User: The target is a 4'-phosphopantetheinyl transferase family protein from Microbacterium.

Target sequence: MRTVVAIGRVGASRSDEAVSAAAASNAARALAVRVAGECFGIGVGKAEIVRLEGGRPVLVPACGLSVSLSHSGTMVAAAVSDGAVGVDVQRQRPVRPGLIERYFAGVWGDARGRAEADAIELWSCMESAAKLTGLGIARFLREHVLHAEGSGWRVEASPATAEGLLAFTRVLWSDDRYVLSVASGRPGAIVEVRWFDADSASSASSS

Starting nanobody, numbered sequentially along the chain: DVQLQASGGGSVQAGGSLRLSCVASQNIFNISNMGWYRQVPGSQRERVALITRDSAKVAGSVEGRFTISRDNAKNSIYLQMNNLKPEDSAVYYCRAVILQIYWGQGTQVTVSS

The two are predicted to dock like this:
């Protein structure tokens, strides 16, 4: 199983002003198509990203690859995998008081997982896992239980649901400005991160 | 894989000082952030300090008393803890993030009244 996460900035400008949701979405889609070509050998013009009912992105025609898209502020992320994948990028921001207590009180399978990440990092991981499952975040948190697993979390459906859904999520990057997370259907997925943004961003990631 | 080795804990009287060290097995220049977290039995770990290439910050509860720093040549970060209080007693863990979260093994800090 191979997963490539591409990350970049929209409009390689010194301005950090808001970027339209459409421009960010288009940039994330372009990153996914580029990764499909450069890393997975999908020919130019052979695949495009469309969104299913409910907003889930897919590559068409079917090529055995899954995609996930995310954006926050000027940052965009795209994940491409030969297995199930979710990705999330979040600008660093103050976490509302009690957010973790309010939304995560009933989701922990054991106490160890509560202390493994900052609140925003945990939130990003849950967003990426929810994308893997195809559920919205609110429903996802009501219907799943989290366990600490290695350097991240194993996520499975609540015992009250009919089917066990299994996902694994972790933080890939966290600094002063943003958090990046990934989710997969298997533990220990090998993840490659590539910078496709402005020259300075791609230069910083190359070493 | 990154390995983190934490040290420098021990027992001290209230008002005293300790300096914690965390040595990484690889060059910390390329790690997105590093930090110190602390945990008392039965509680969640809490972030005490965070350092990146561009900034260093400590939690409000220890502001003015704790300072985080790094030495890239030694692949190390440090937590200088001054004016220690009994409520600072905890196991202190260093943490690094690069493609996943890595934890050190922890070092015990005990502050006597």
């Amino acid at each position: 199983m191979r997963t490539v996460v591409a990350i970049g900035r929209v409009g390689a400008s010194r301005s950090d002003e808001a970027v339209s949701a459409a421009a960010a979405s288009n940039a994330a889609r372009a990153l996914a198509v580029r990764v499909a070509g450069e890393c997975f050998g999908i020919g130019v013009g052979k695949a495009e990203i469309v969104r299913l009912e409910g907003g889930r992105p897919v590559l068409v025609p079917a090529c055995g690859l899954s995609v996930s898209l995310s954006h926050s502020g000027t940052m965009v992320a795209a994940a491409v995998s030969d297995g199930a994948v979710g990705v999330d990028v979040q600008r660093q921001r103050p976490v509302r008081p009690g957010l973790i207590e309010r939304y995560f009180a009933g989701v922990w399978g054991d106490a160890r997982g509560r202390a493994e990440a900052d609140a925003i990092e945990l939130w990003s991981c849950m967003e990426s896992a929810a994308k893997l499952t195809g559920l919205g975040i609110a429903r996802f948190l009501r219907e799943h239980v989290l366990h600490a697993e290695g350097s991240g979390w194993r996520v499975e459906a609540s015992p009250a649901t009919a089917e066990g859904l299994l996902a694994f999520t972790r933080v890939l990057w966290s600094d002063d400005r943003y958090v990046l997370s990934v989710a997969s259907g298997r533990p220990g997925a090998i993840v490659e991160v590539r910078w496709f943004d402005a020259d300075s961003a791609s230069s910083a990631s190359s070493s | 894989d990154v390995q983190l080795q934490a040290s420098g804990g021990g027992s001290v009287q209230a008002g005293g000082s300790l300096r914690l060290s965390c040595v990484a097995s690889q060059n910390i220049f390329n790690i997105s952030n590093m930090g110190w977290y602390r945990q008392v039995p039965g509680s969640q770990r809490e972030r005490v300090a965070l350092i990146t290439r561009d900034s260093a910050k400590v939690a409000g509860s220890v502001e003015g008393r704790f300072t985080i720093s790094r030495d890239n040549a030694k692949n190390s970060i440090y937590l200088q803890m001054n004016n220690l209080k009994p409520e600072d007693s905890a196991v202190y863990y260093c943490r690094a993030v690069i493609l996943q979260i890595y934890w050190g093994q922890g070092t015990q800090v005990t502050v006597s009244s």

Reply: Every structure and outcome here comes from computer prediction, and none has been measured in an experiment.

User: The first step is R95N/L99M, both in the binder's CDR3. What happens?

Reply: Predicted binding is greatly reduced. In the starting design, our template, R95 forms a salt bridge with the target's E121. L99 hydrogen-bonds through its backbone to the target's R170 and L172 and rests against V193. The variant has no reliable placement on the target, and the two swaps' effects cannot be separated.

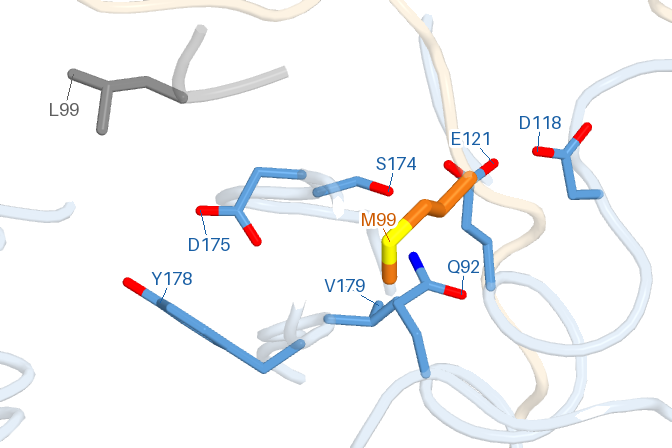
L99M overlaid on the template's pose, old side chain gray and new orange, with target residues including Q92, E121 and S174 in blue. Throughout, dashed lines are the polar contacts of just the one model drawn; the text goes by what most predictions agree on, which may be fewer bonds.

User: What about V58A/I101L?

Reply: This pair comes out far behind in the prediction. V58, in CDR2, has no steady target contact, while I101, in CDR3, lies against the target's A117 and V171. The variant's position is uncertain. I101L is the likelier cause, though this step cannot establish that.

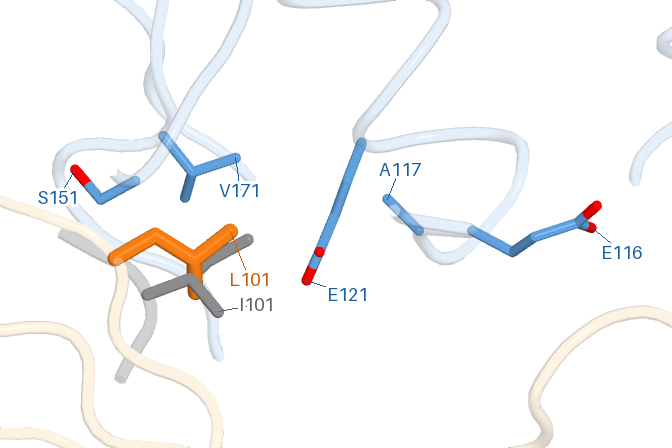
I101L with the target's A117, V171 and nearby residues.

User: And R95K?

Reply: It is expected to hurt badly. Lysine keeps the positive charge, yet the model no longer settles on a complex. The bridge to the target's E121 may need arginine's longer reach and its flat guanidinium group, which can donate several hydrogen bonds.

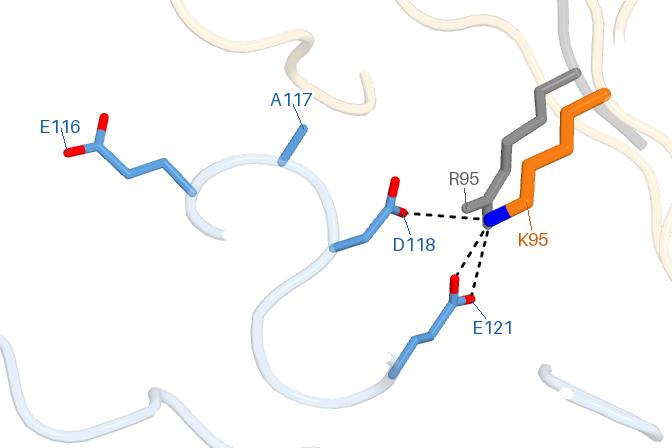
R95K with the target's E116, A117, D118 and E121.

User: How does R95H compare with the template?

Reply: It falls far behind in the prediction, with no dependable binding arrangement. Histidine is shorter than arginine and mostly uncharged at neutral pH, so it is probably a poor partner for the target's E121.

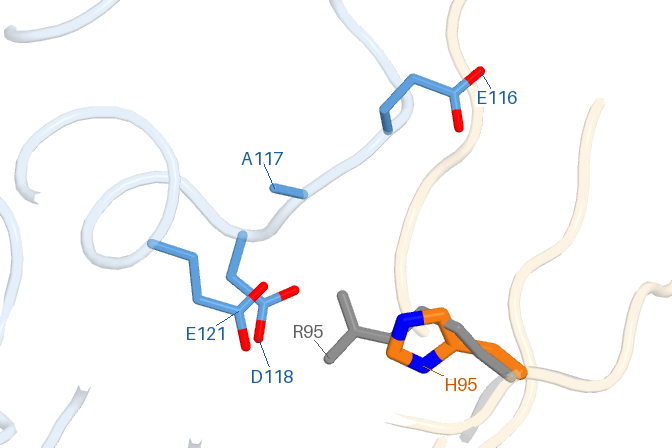
R95H overlaid on the template's pose, with the target's E116, A117, D118 and E121.

User: What does T52I do in CDR2?

Reply: Predicted binding drops sharply. T52 sits against D176 in a target loop, and with isoleucine the nanobody cannot be placed reliably. Trading a hydroxyl for extra hydrocarbon plausibly suits that acidic neighbor poorly.

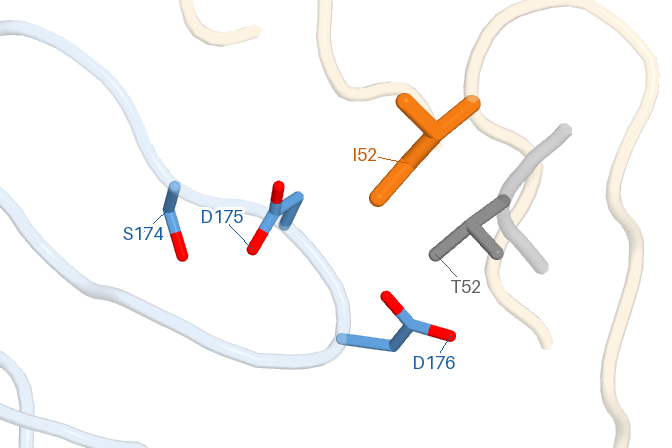
T52I with the target's S174, D175 and D176.

User: And T52H/Q100D?

Reply: Together they are expected to hurt a great deal, leaving the complex unresolved. In the template, T52 touches the target's D176, while Q100 in CDR3 lies against its S151 and hydrogen-bonds to it. Histidine adds bulk, and aspartate is shorter than glutamine and charged. Either could be responsible.

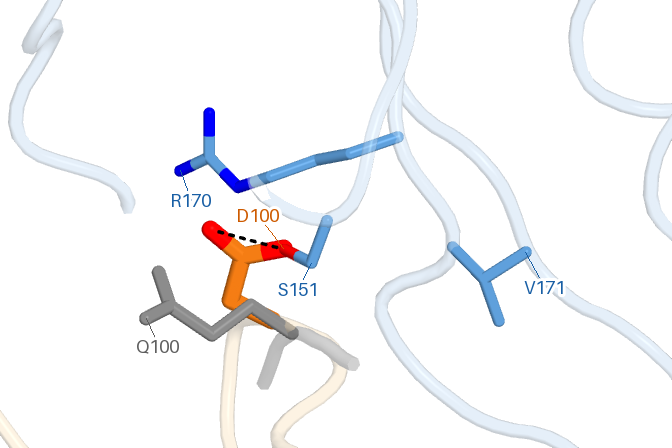
Q100D with the target's S151, R170 and V171.

User: How does N33E fare in CDR1?

Reply: It comes out far behind in the prediction. N33 nestles against the target's S174, hydrogen-bonding to both its backbone and its side chain. The variant yields no trustworthy arrangement. Glutamate's side chain cannot donate hydrogen bonds as asparagine's does, and its charge may be repelled by the target's nearby D175 and D176.

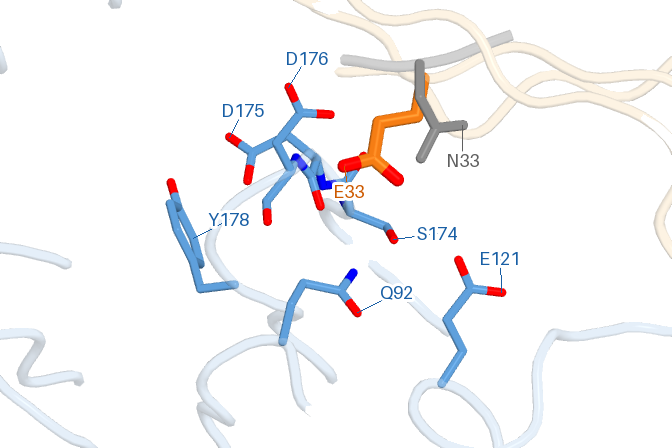
N33E overlaid on the template's pose, with the target's S174, D175, D176 and neighbors.

User: What about S32N, next door?

Reply: Predicted binding is essentially unchanged, so the template stays. S32 leans on the target's W173 and hydrogen-bonds to the backbone of S174. N32 keeps the W173 contact but loses the hydrogen bond, which suggests that bond is dispensable.

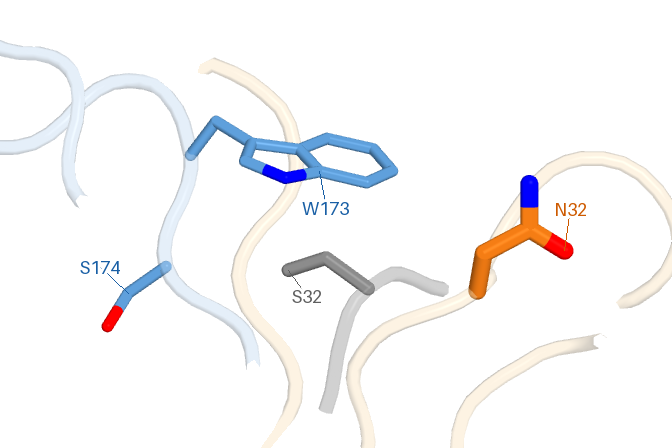
S32N with the target's W173 and S174.

User: Back in CDR3, what does V97R do?

Reply: The prediction puts it far behind. V97 fits against W173 and S174 on a target strand, and the arginine variant finds no clear seat. A long, charged side chain may be too large for the space a compact valine fills.

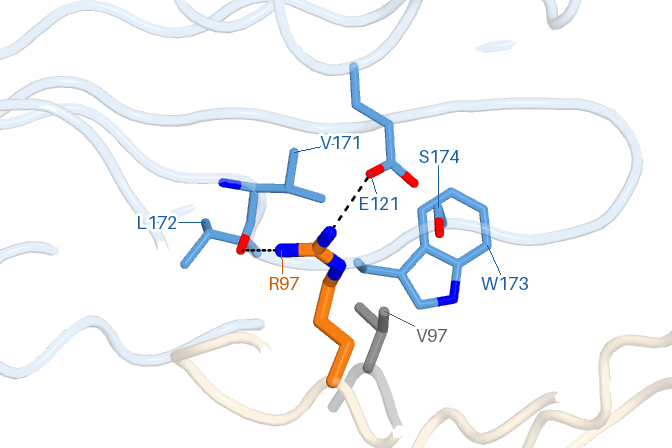
V97R with the target's E121 and V171 through S174.

User: How about S32D/R95L?

Reply: Predicted binding is heavily reduced, and the docking becomes unreliable. Leucine cannot make R95's salt bridge to the target's E121, while aspartate brings a charge to where S32 meets its W173 and S174. Earlier steps make R95L a suspect, but they do not clear S32D.

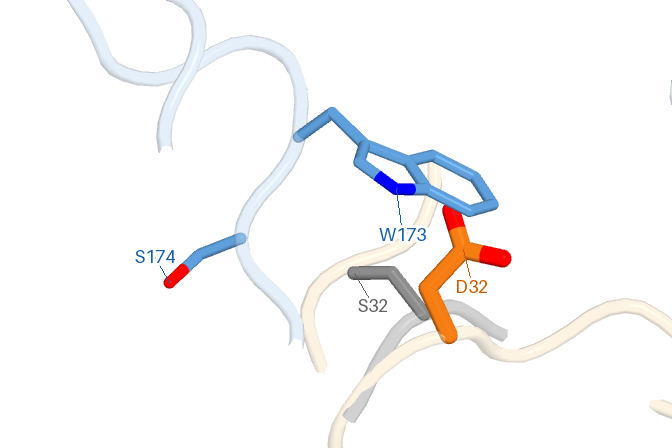
S32D overlaid on the template's pose, with the target's W173 and S174.

User: Then what does S32D do alone?

Reply: It too is expected to hurt severely, with no convincing complex even though R95 is intact. The similarly sized asparagine is tolerated beside the target's W173, so negative charge is the likely problem, perhaps because this face of the target is already acidic.

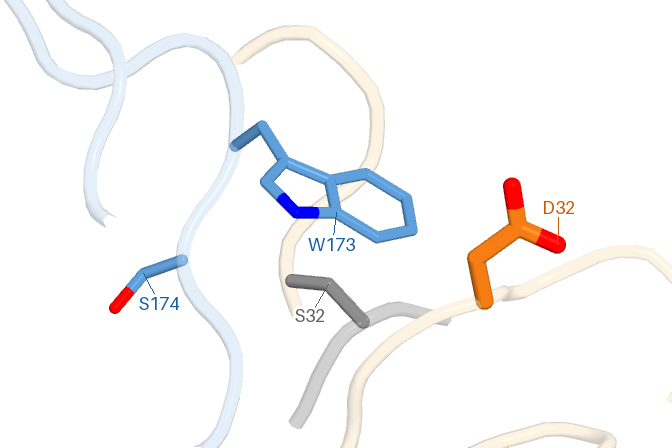
S32D with the target's W173 and S174.

User: And I101L alone?

Reply: It comes out far behind in the prediction, again without a settled position, so this swap suffices without V58A. Leucine is as large as isoleucine and similarly hydrophobic, but branches farther from the backbone. The fit against the target's A117 and V171 therefore seems to depend on shape.

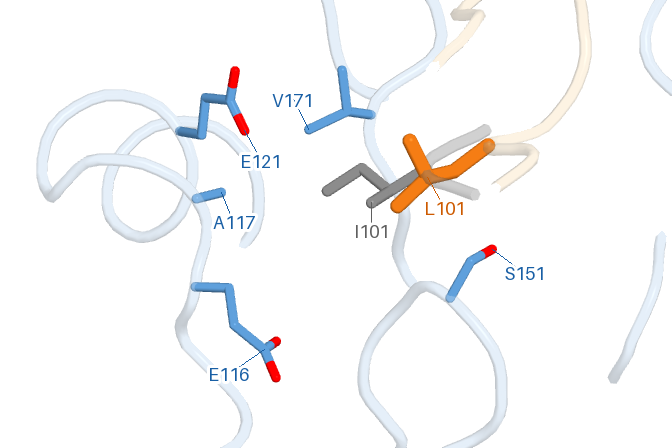
I101L with the target's E116, A117, E121, S151 and V171.

User: What happens with I31F in CDR1?

Reply: Predicted binding is improved, and this variant becomes the template. I31 has no steady target contact, and F31 only grazes the target's W173. The binder's S32 also gains a contact with S174. The ring may help seat CDR1 against the strand, though these small changes explain little.

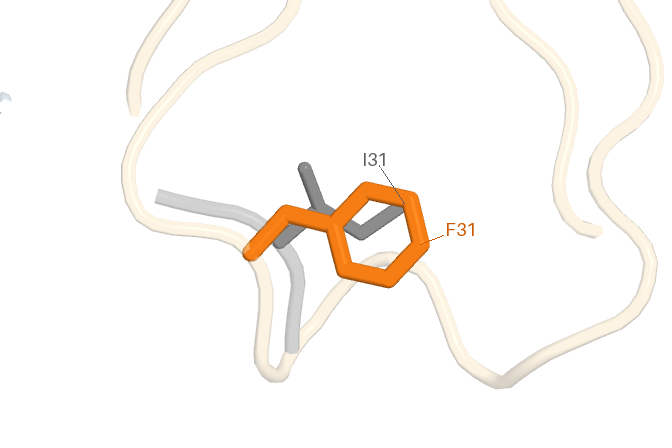
I31F, with no target residue close enough to be drawn.

User: On that template, what does F29L/N33T do?

Reply: It comes out ahead in the prediction, and both swaps join I31F in the template. Position 29 has no steady target contact before or after. T33 keeps N33's hydrogen bond to the backbone of the target's S174 and adds close contact with S174 and D175.

Elsewhere, the binder's framework R47 gains a salt bridge to the target's E121, and its L50 in CDR2 settles against D175 and D176. The binder's S32 loses its contacts with W173 and S174. The nanobody appears to shift toward the acidic residues, but neither swap can be credited alone.

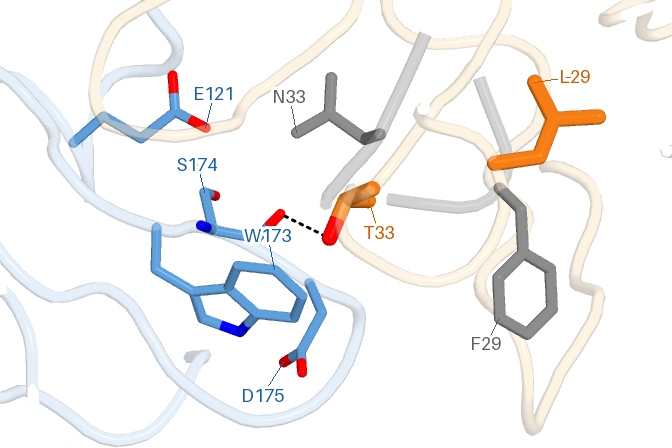
N33T and F29L, with the target's E121, W173, S174 and D175.

User: How does I101Q fare?

Reply: Predicted binding is much reduced. In the current template I101 rests on the target's V171, and with glutamine the arrangement becomes doubtful. A polar amide is a poor match for valine, and like leucine, glutamine lacks the branch near the backbone that may set the fit.

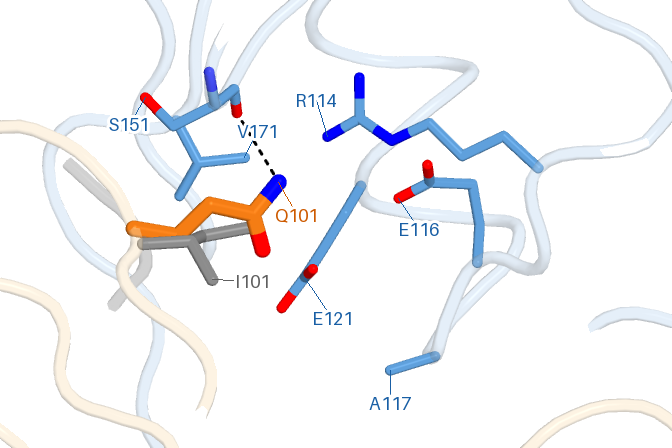
I101Q with the target's A117, E121, V171 and neighbors.

User: What about R95P/L99A?

Reply: The pair is expected to hurt greatly, and no credible complex emerges. Proline removes the salt bridge to the target's E121 and constrains the backbone. Alanine gives up the side chain that reaches V193, though it could in principle keep the backbone bonds to R170 and L172. Losing R95 could account for the result, so this says little about L99A.

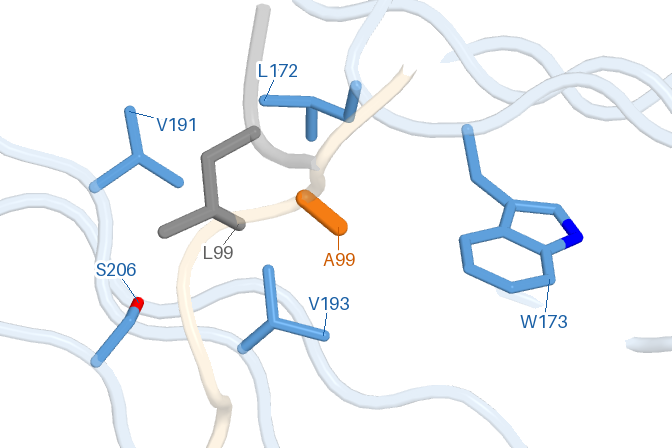
L99A overlaid on the template's pose, with the target's L172, W173, V191, V193 and S206.

User: And V97M?

Reply: It lands far behind in the prediction. V97 lies against the target's W173, and the methionine variant cannot be positioned with any certainty. Methionine is nonpolar but, like arginine, longer than valine, which points to limited room or a need for valine's branched shape.

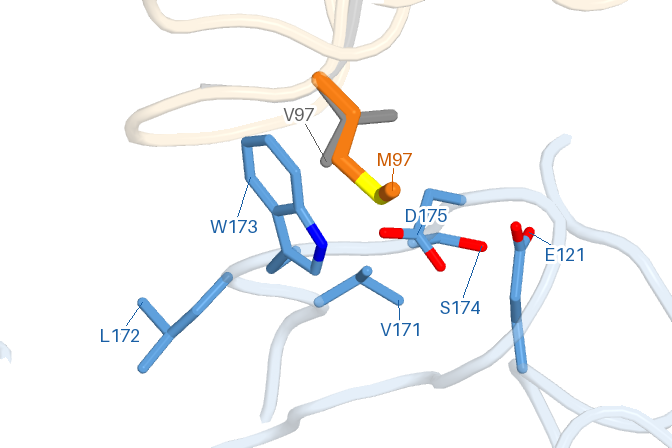
V97M with the target's E121 and V171 through D175.

User: What does L99N do?

Reply: Predicted binding is greatly improved, and the swap enters the template. N99 keeps the backbone hydrogen bonds to the target's R170 and L172. The contact with V193 disappears, and the binder's Q100 no longer lies against S151.

Those losses do not explain the gain. Asparagine readily adopts turn conformations and may help CDR3 present its backbone to the target strand, but that is conjecture.

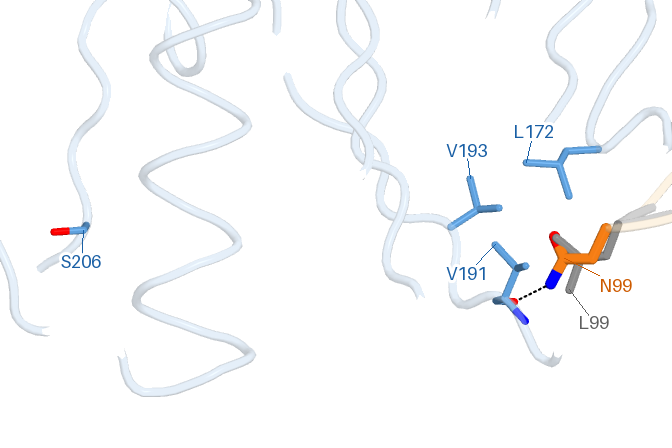
L99N with the target's L172, V191, V193 and S206.

User: Which design is best overall?

Reply: The one carrying F29L/I31F/N33T/L99N. It comes out far ahead of the start in the prediction, with a confidently modelled interface.

Its sequence is: DVQLQASGGGSVQAGGSLRLSCVASQNILNFSTMGWYRQVPGSQRERVALITRDSAKVAGSVEGRFTISRDNAKNSIYLQMNNLKPEDSAVYYCRAVINQIYWGQGTQVTVSS

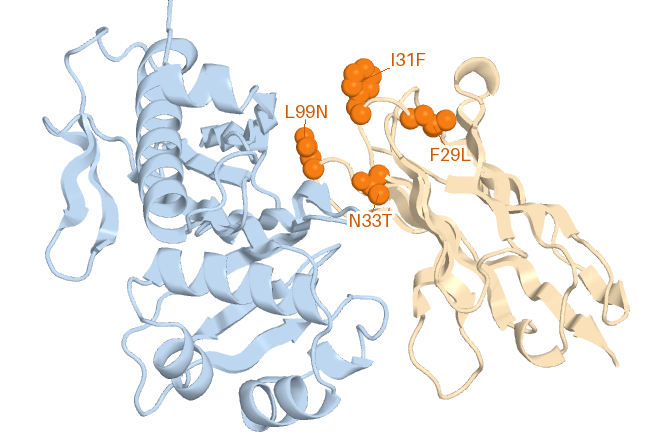
The whole final complex, with the target pale blue, the binder pale orange and side chains that differ from the start as orange spheres.

User: What does this target want from a binder?

Reply: The predictions favor a binder that follows the target strand from R170 to S174 and complements the acidic residues around it. The binder's R95 pairs with E121 on a target helix, and neither lysine nor histidine replaces it. Framework Y37 and R47 engage the target's D118, while W103 touches E116, though no step varies these three.

Along the strand, the predictions favor compact, branched hydrophobic side chains: the binder's V97 against W173 and its I101 against V171. Position 99 bonds to R170 and L172 through its backbone, and asparagine is preferred there over leucine.

In CDR1, small neutral residues suit positions 32 and 33. T33, introduced together with L29, meets the target's S174 and D175, and phenylalanine is favored over isoleucine at 31. In CDR2, L50 lies against the target's D175 and D176, and K57 against D176.

The predictions argue against negative charge at binder positions 32 and 33, longer side chains at 97, leucine or glutamine at 101, isoleucine at 52 and any of the tested replacements for R95.